# Variants of a helical minibinder against a Streptomyces killer toxin-like beta/gamma crystallin domain-containing protein

The surface covered by the binder comprised several beta strands and their adjoining loops on the target, a Streptomyces killer toxin-like beta/gamma crystallin domain-containing protein from Actinomycetes. The binder was a three-helix miniprotein of 67 residues.

Target sequence: MATMFTLAAITAATLVTTASPAAATASGCTAARDIGLVCGEVIGSGLHISTATVTRTRPGWPVSGNVCDYQGLITVYNSSGSQIYQQRSPKHSGCTFYIGWFDFNVNRYFPNNSKISLSFYEYGVHQGTVSFKITT

Starting design: MSRKEKLKEAIKRLRERLLEKIGSTEIVNQMQAALAWRIVRASRRGEEFYDAAFRLIAEVEAELDAQ

Folding the sequences together gives this model.
């Protein structure tokens, strides 16, 4: 294991699924339904969220690692679990190799203790969701 | 050859090298997914996507060559 991580000196090899203690800026990944990862990054300050990115990586072979007919979804729930915000990316027709992503331009405040969820779909099938808590 | 086609070939060749060295598809998949995430983050920080991809692939290849 140690030799593998040394070889992988790709410092982002760590799969981090935890909520961030840093204000509104956070990132993390989860295993995708199929091969690869779904990763999210939220950039903000305090209760203000500027941008959010959902990323799908598909490292497979002999399949060319295509990410096809994909769509991202951002959903925010308040502290009571009610949905208070949602945005869908345009659907990407066709395939990209290795990586598919979408940058959401959020630019709004949310109530304290809201949860931001970033989801990725391929062919309408959910691949994964990463979530972050919005706190002061 | 287009940069997209060059990238596909580079990723395929890197995966083949990693599989030969490591022998675990699960580990190699994790390493490739981590590499992809690094490329995206570099691109979001302003580096051109293909420049970031080829630079980061070259870093992994240099590590492989050093062993």
């Amino acid at each position: 294991m140690a030799t593998m991580f040394t070889l992988a000196a790709i410092t982002a090899a760590t799969l981090v699924t935890t909520a961030s203690p840093a204000a509104a800026t956070a990132s993390g990944c989860t295993a995708a339904r199929d091969i690869g990862l779904v990763c999210g990054e939220v950039i903000g300050s305090g209760l203000h969220i500027s941008t959010a990115t959902v990323t799908r990586t598909r490292p497979g072979w002999p399949v060319s690692g295509n990410v096809c007919d994909y769509q991202g979804l951002i959903t925010v729930y308040n502290s009571s679990g009610s949905q208070i915000y949602q945005q869908r990316s345009p659907k990407h027709s066709g395939c990209t190799f290795y990586i598919g992503w979408f940058d959401f331009n959020v630019n709004r405040y949310f109530p304290n203790n809201s949860k931001i969820s970033l989801s990725f779909y391929e062919y309408g099938v959910h691949q994964g969701t990463v979530s972050f808590k919005i706190t002061t | 050859m287009s940069r997209k086609e060059k990238l596909k070939e580079a990723i395929k060749r890197l995966r083949e090298r990693l599989l030969e060295k490591i022998g675990s598809t699960e580990i190699v998949n994790q390493m490739q997914a981590a590499l992809a995430w690094r490329i995206v983050r570099a691109s979001r920080r302003g580096e051109e996507f293909y420049d970031a991809a080829f630079r980061l692939i070259a870093e992994v290849e240099a590590e492989l060559d050093a062993q």

All structures and outcomes were computed, and none was confirmed by experiment. Each round altered the working design, meaning the best variant so far, and was judged against it. Residues belong to the binder unless assigned to the target.

## Round 1: Asn29Leu

Asn29 in helix 2 became leucine. Its contacts were unknown, because the starting design could not be placed reliably on the target. The variant showed a predicted loss in affinity and was dropped. Its placement was also uncertain, leaving the loss unexplained.

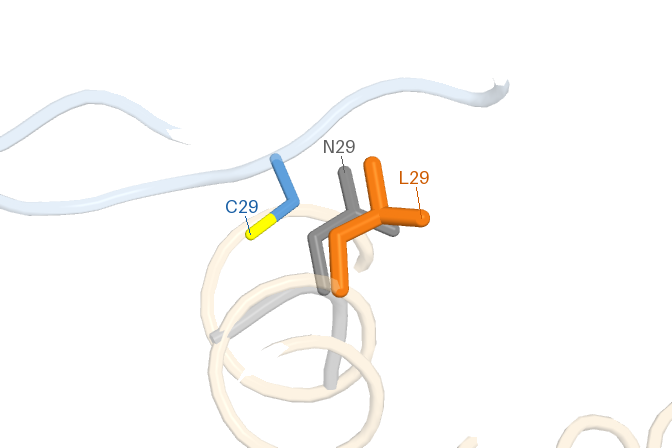
Asn29Leu near target Cys29, with the earlier binder superposed on the new pose, the old side chain gray, the new one orange and the target blue. The close-ups each come from a single predicted structure, whose polar contacts are dashed; some don't hold up in repeat predictions, and the text doesn't count them.

## Round 2: Leu35Tyr and Phe49Gly

Leu35 in helix 2 became tyrosine and Phe49 in helix 3 became glycine; neither had assignable contacts. This binder was predicted to underperform the working design. No dependable pose emerged to show why.

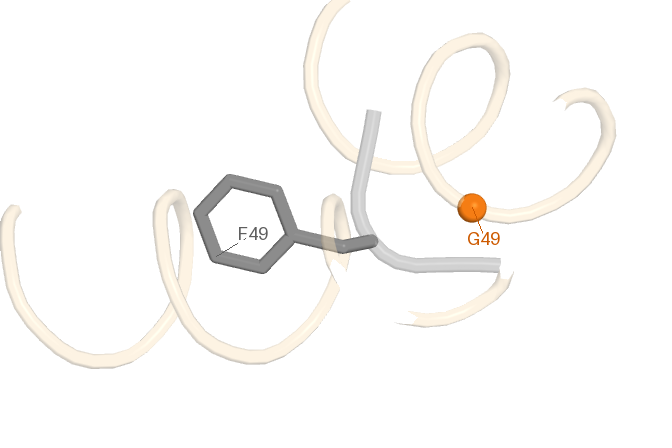
Phe49Gly, with the earlier binder superposed on the new pose and no target residue near enough to draw.

## Round 3: Lys12Gly

Glycine replaced Lys12 in helix 1, whose partners were likewise unknown. Modelled binding was about the same. The complex remained ill defined, and lysine was retained.

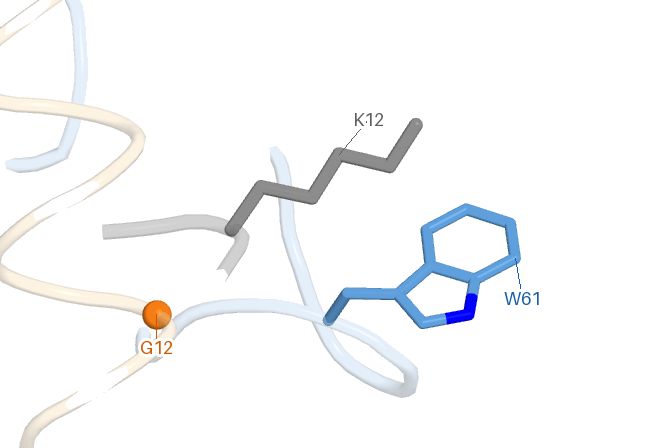
Lys12Gly beside target Trp61.

## Round 4: Ile27Arg and Ala33Lys

Ile27 and Ala33 in helix 2, both without established contacts, received long basic side chains. Swapped into the working design, these changes impaired predicted binding. The placement was too doubtful to suggest a cause.

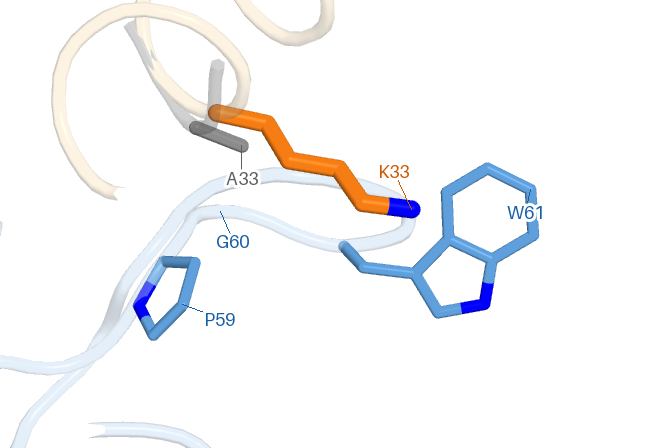
Ala33Lys near target Pro59, Gly60 and Trp61, with the earlier binder superposed on the new pose.

## Round 5: Ile11Leu and Arg41Gln

Ile11 in helix 1 became leucine and Arg41 in helix 2 became glutamine, again with no known prior contacts. The variant showed a computed gain in affinity and became the working design.

The binder could now be placed: Leu11 lay against target Phe97 and Tyr98, while Gln41 grazed target Ser27 and Glu41. Leucine suits helices better than beta-branched isoleucine and may have fitted the aromatic pair better, although neither change was tested alone.

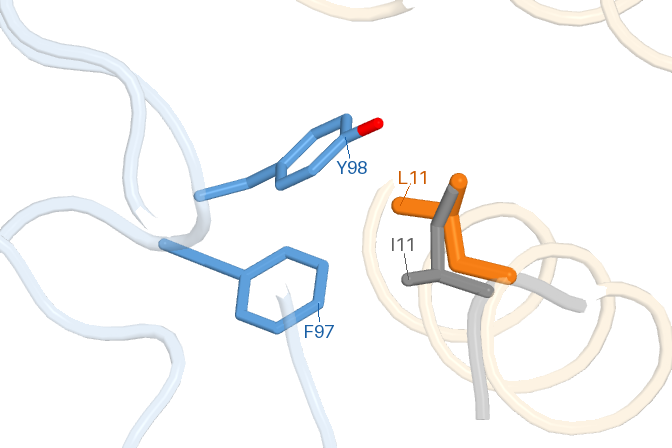
Ile11Leu beside target Phe97 and Tyr98.

## Round 6: Gln30Leu and Ala33Tyr

Both changes fell in helix 2. Gln30 had no consistent partner, whereas Ala33 rested on target Leu37 and hydrogen-bonded through its backbone to target Thr57. The resulting binder was predicted to fall far short of the working design. Its pose became uncertain. Position 33 may have lacked room for a large side chain, consistent with round 4, though both rounds included a second change.

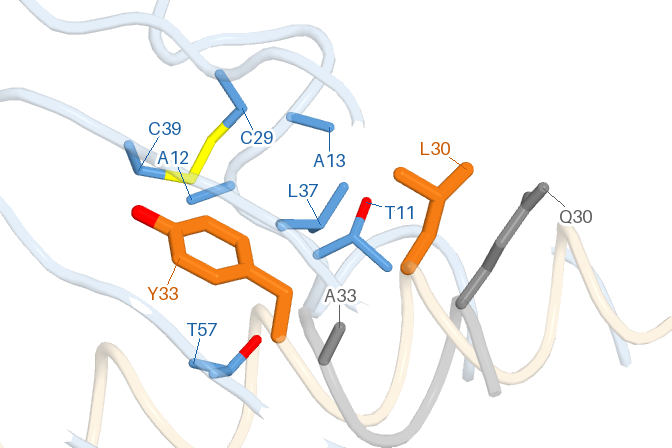
Ala33Tyr and Gln30Leu with target residues including Cys29, Leu37, Cys39 and Thr57.

## Round 7: Lys8Met and Arg38Glu

Methionine replaced Lys8, which leaned on target Phe97 from helix 1, and glutamate replaced Arg38, a helix 2 residue without lasting target contacts. Predicted binding was weaker, and the binder had no clear placement. The shift in charge may have mattered, but no contacts could confirm this.

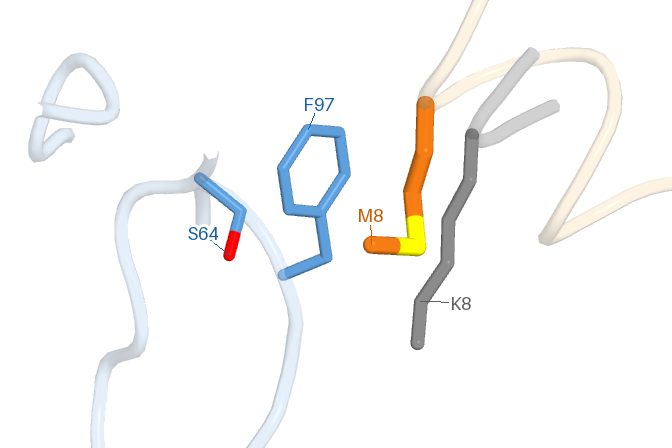
Lys8Met beside target Ser64 and Phe97.

## Round 8: Lys12Ile and Trp37Ile

Isoleucine replaced Lys12, which touched target Trp61, and Trp37 in helix 2, which spanned target Cys29, Cys39, Gly40, Glu41 and Thr55. Together the changes impaired modelled binding.

Ile12 still met target Trp61, but Ile37 reached only target Cys39. Ile39 gained a contact with target Ile99, while Asn29 and Val40 left target Ile35 and Thr55, respectively, and Ala33 lost its hydrogen bond. Isoleucine probably could not cover the strands as the broad indole ring had.

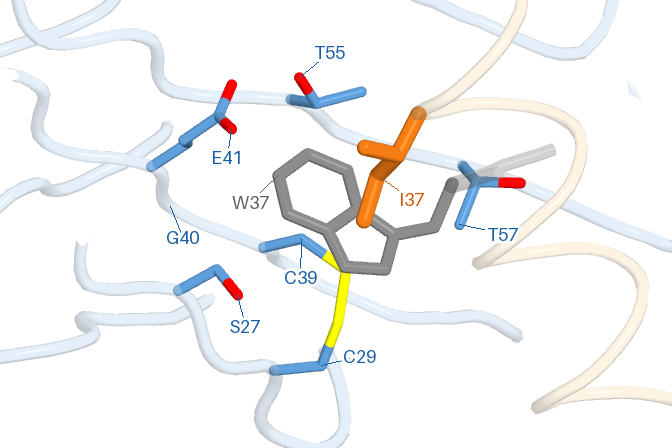
Trp37Ile with target residues including Cys29, Cys39, Gly40, Glu41 and Thr55.

## Round 9: Arg38Glu and Phe49Leu

The unengaged Arg38 again became glutamate, and Phe49, which rested on target Ile99, became leucine. The variant showed a large predicted loss in affinity. Its position on the target was unresolved, as in round 7, casting suspicion on the shared Arg38Glu without isolating it.

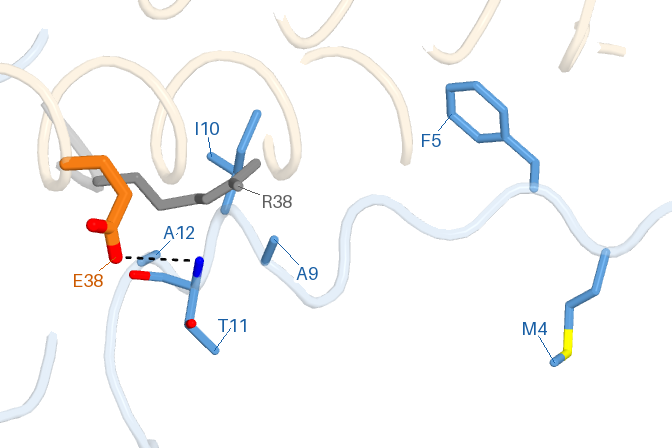
Arg38Glu with target residues including Met4, Phe5, Ile10 and Thr11.

## Round 10: Leu7Phe and Glu59Gln

Leu7 in helix 1 became phenylalanine and Glu59 in helix 3 became glutamine; neither had touched the target consistently. This binder was predicted to outbind the working design by a wide margin and replaced it.

In a shifted pose, Phe7 packed against target Phe97 and Tyr98, and Arg45 formed a salt bridge with target Glu41. Gln59 remained unengaged, so the added aromatic packing seemed the likelier cause.

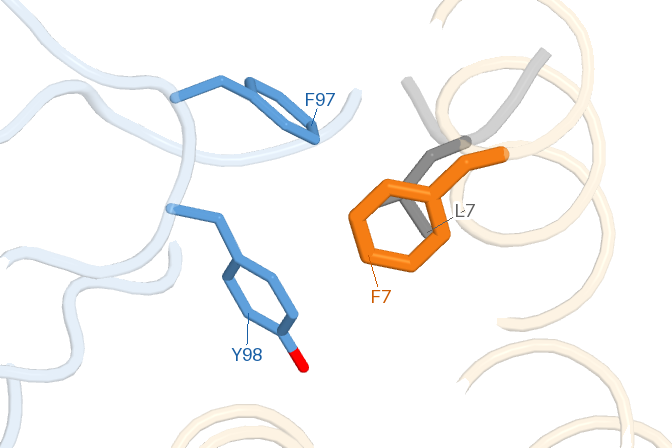
Leu7Phe beside target Phe97 and Tyr98.

## Round 11: Arg45Met and Leu64Asp

Methionine replaced Arg45, the helix 2 partner of target Glu41, and aspartate replaced Leu64, which had no regular target contact in helix 3. Computed binding was much weaker. The pose moved, and neither new residue engaged the target. The lost salt bridge may have contributed, as may aspartate's poor fit in a helix.

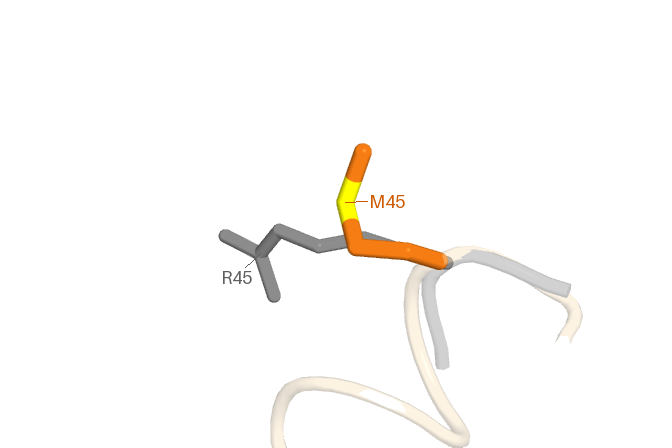
Arg45Met, with the earlier binder superposed on the new pose and no target residue within drawing range.

## Round 12: Gln32Arg and Arg44Glu

Two helix 2 residues changed charge. Gln32 had lain against target Tyr98 and bonded to it through its own backbone; Arg44 had formed salt bridges with target Glu41 and Asp103 and touched target Thr53. The changes severely impaired predicted binding. No reliable pose remained. Glu44 would plausibly be repelled by the two acidic residues, although Arg32 may also have interfered.

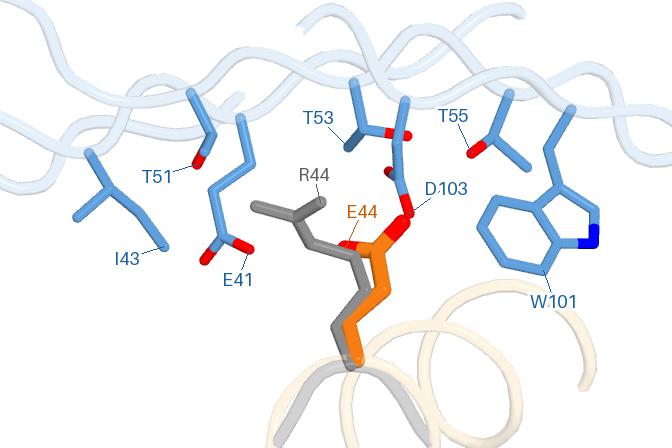
Arg44Glu near target Glu41, Thr53, Trp101 and Asp103, with the variant superposed on the earlier pose.

## Round 13: Phe7Leu and Lys21Ala

In helix 1, Phe7, seated on target Phe97 and Tyr98, reverted to leucine, and the unengaged Lys21 became alanine. The variant showed a large computed loss in affinity.

Leu7 held neither aromatic residue. Gln32 lost its backbone bond to target Tyr98, and Trp37 left target Thr53, which gained a hydrogen bond with Arg44. Mirroring round 10, this suggested that the ring at position 7 mattered.

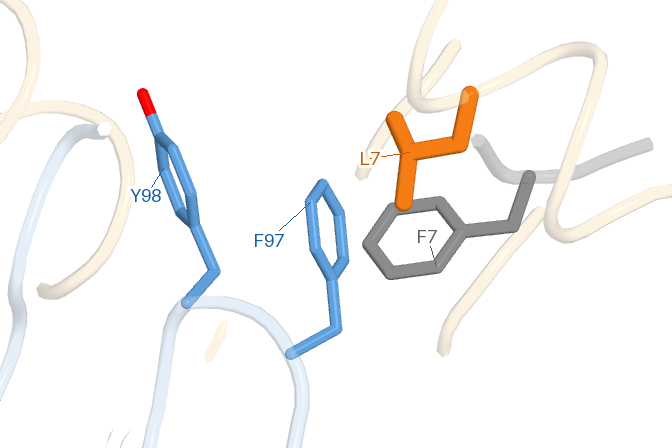
Phe7Leu beside target Phe97 and Tyr98.

## Round 14: Ala36Gly

Ala36 in helix 2, which touched target Thr57, Tyr98 and Ile99, became glycine. This binder was expected to far outbind the working design, and the change was carried forward.

The Gly36 backbone hydrogen-bonded to target Tyr98, Arg15 reached target Gly60, and Ala33 met the target's own Gly36. Glycine usually destabilizes a helix, but removing the methyl group probably let this one settle closer to the target.

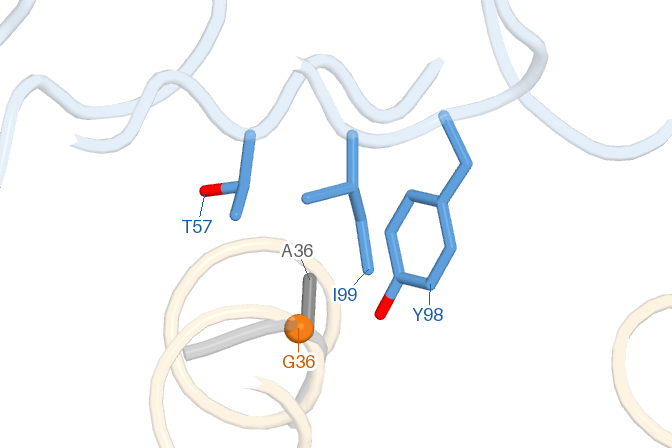
Ala36Gly beside target Thr57, Tyr98 and Ile99.

## Round 15: Phe7Leu and Arg44Lys

Leucine again replaced Phe7 at the target's aromatic pair. Lysine replaced Arg44, which bridged target Glu41 and Asp103, hydrogen-bonded to target Thr51 and lay on target Thr53 and Trp101. Predicted binding was far weaker.

The pose shifted, Leu7 kept only target Phe97, and Lys44 engaged only target Thr53 and Asp103. Leu11 and Arg15 left target Val63, and Arg15 also left target Gly60. Lysine's single amine probably could not span the partners of a guanidinium group, though Phe7Leu might have accounted for the loss by itself.

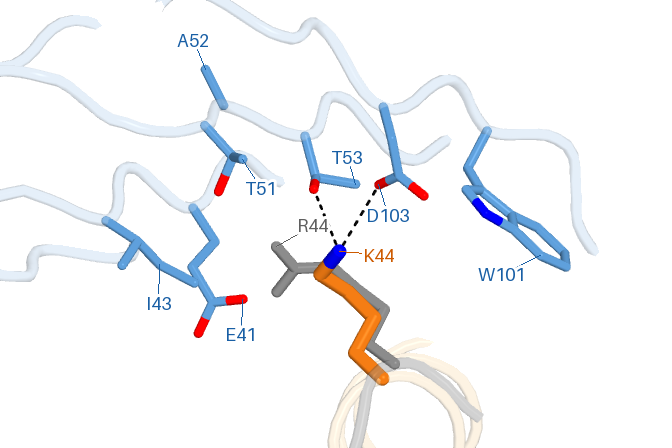
Arg44Lys with target residues including Glu41, Thr51, Thr53, Trp101 and Asp103.

## Round 16: Gln32Glu and Phe49Leu

Glutamate replaced Gln32, which touched target Pro59 and Tyr98 and hydrogen-bonded to target Ser64, Tyr98 and the Val63 backbone. Leucine replaced Phe49 at target Ile99. The changes left modelled binding essentially unaltered and were not adopted.

Glu32 kept its packing and its bond to target Tyr98 but traded the other bonds for one to the target Gly60 backbone. Leu49 met target Trp101, and Ile39 reached target Ile99. These contacts may have offset the release of target Val63 by Leu11 and Lys12 and the loss of the Arg45 salt bridge.

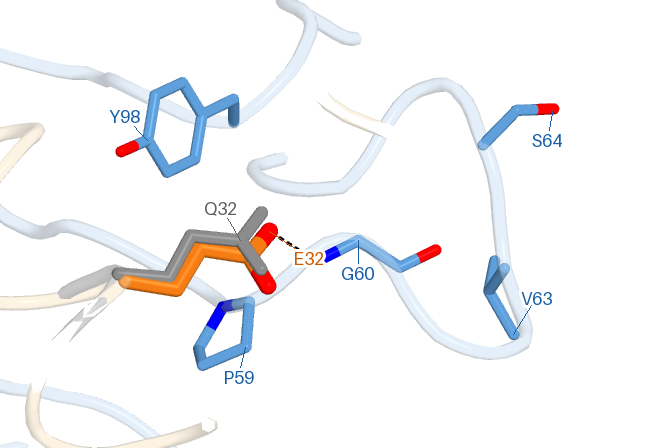
Gln32Glu among target Pro59, Gly60, Val63, Ser64 and Tyr98.

## Round 17: Leu11Phe and Arg44Val

Leu11, nestled against target Val63, Phe97 and Tyr98, became phenylalanine, and Arg44, at the target's acidic pair, became valine. The variant showed a large predicted loss in affinity.

In an altered pose, Phe11 touched only target Tyr98 and Val44 only target Thr53. Lys12 and Arg15 lost their contacts with the target loop, while Met31 met target Leu7. The missing salt bridges and extra bulk at position 11 could both have contributed.

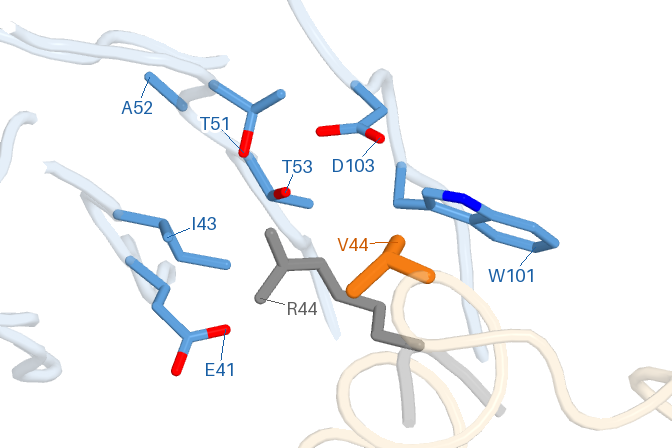
Arg44Val with target residues including Glu41, Thr53, Trp101 and Asp103.

## The design with Leu7Phe, Ile11Leu, Ala36Gly, Arg41Gln and Glu59Gln

The best design combined the changes from rounds 5, 10 and 14. Its interface was confidently modelled, and it was predicted to bind far better than the starting design.

Final design: MSRKEKFKEALKRLRERLLEKIGSTEIVNQMQAALGWRIVQASRRGEEFYDAAFRLIAQVEAELDAQ

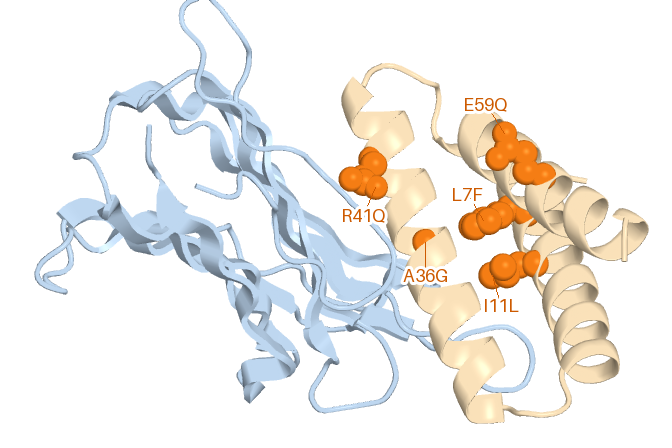
The final complex, with the target pale blue, the binder pale orange and side chains differing from the start as orange spheres.

In helix 1, the predictions favored an aromatic ring at position 7 and leucine at 11 against target Phe97 and Tyr98. In helix 2, they favored small residues where the backbone approached the target, namely alanine at 33 and glycine at 36, followed by a broad tryptophan at 37 across the strands and arginine at 44 between target Glu41 and Asp103. Glutamine at 32 supplied hydrogen bonds to the loops and phenylalanine at 49 added hydrophobic contact, although glutamate and leucine were tolerated there together, even without the Arg45 salt bridge.

The predictions disfavored variants with bulk at 33, a smaller side chain at 7 or 37, glutamate at 38, or any tested replacement of Arg44. Of these preferences, only glycine at 36 rested on a single change; the others were inferred from paired changes and their contacts.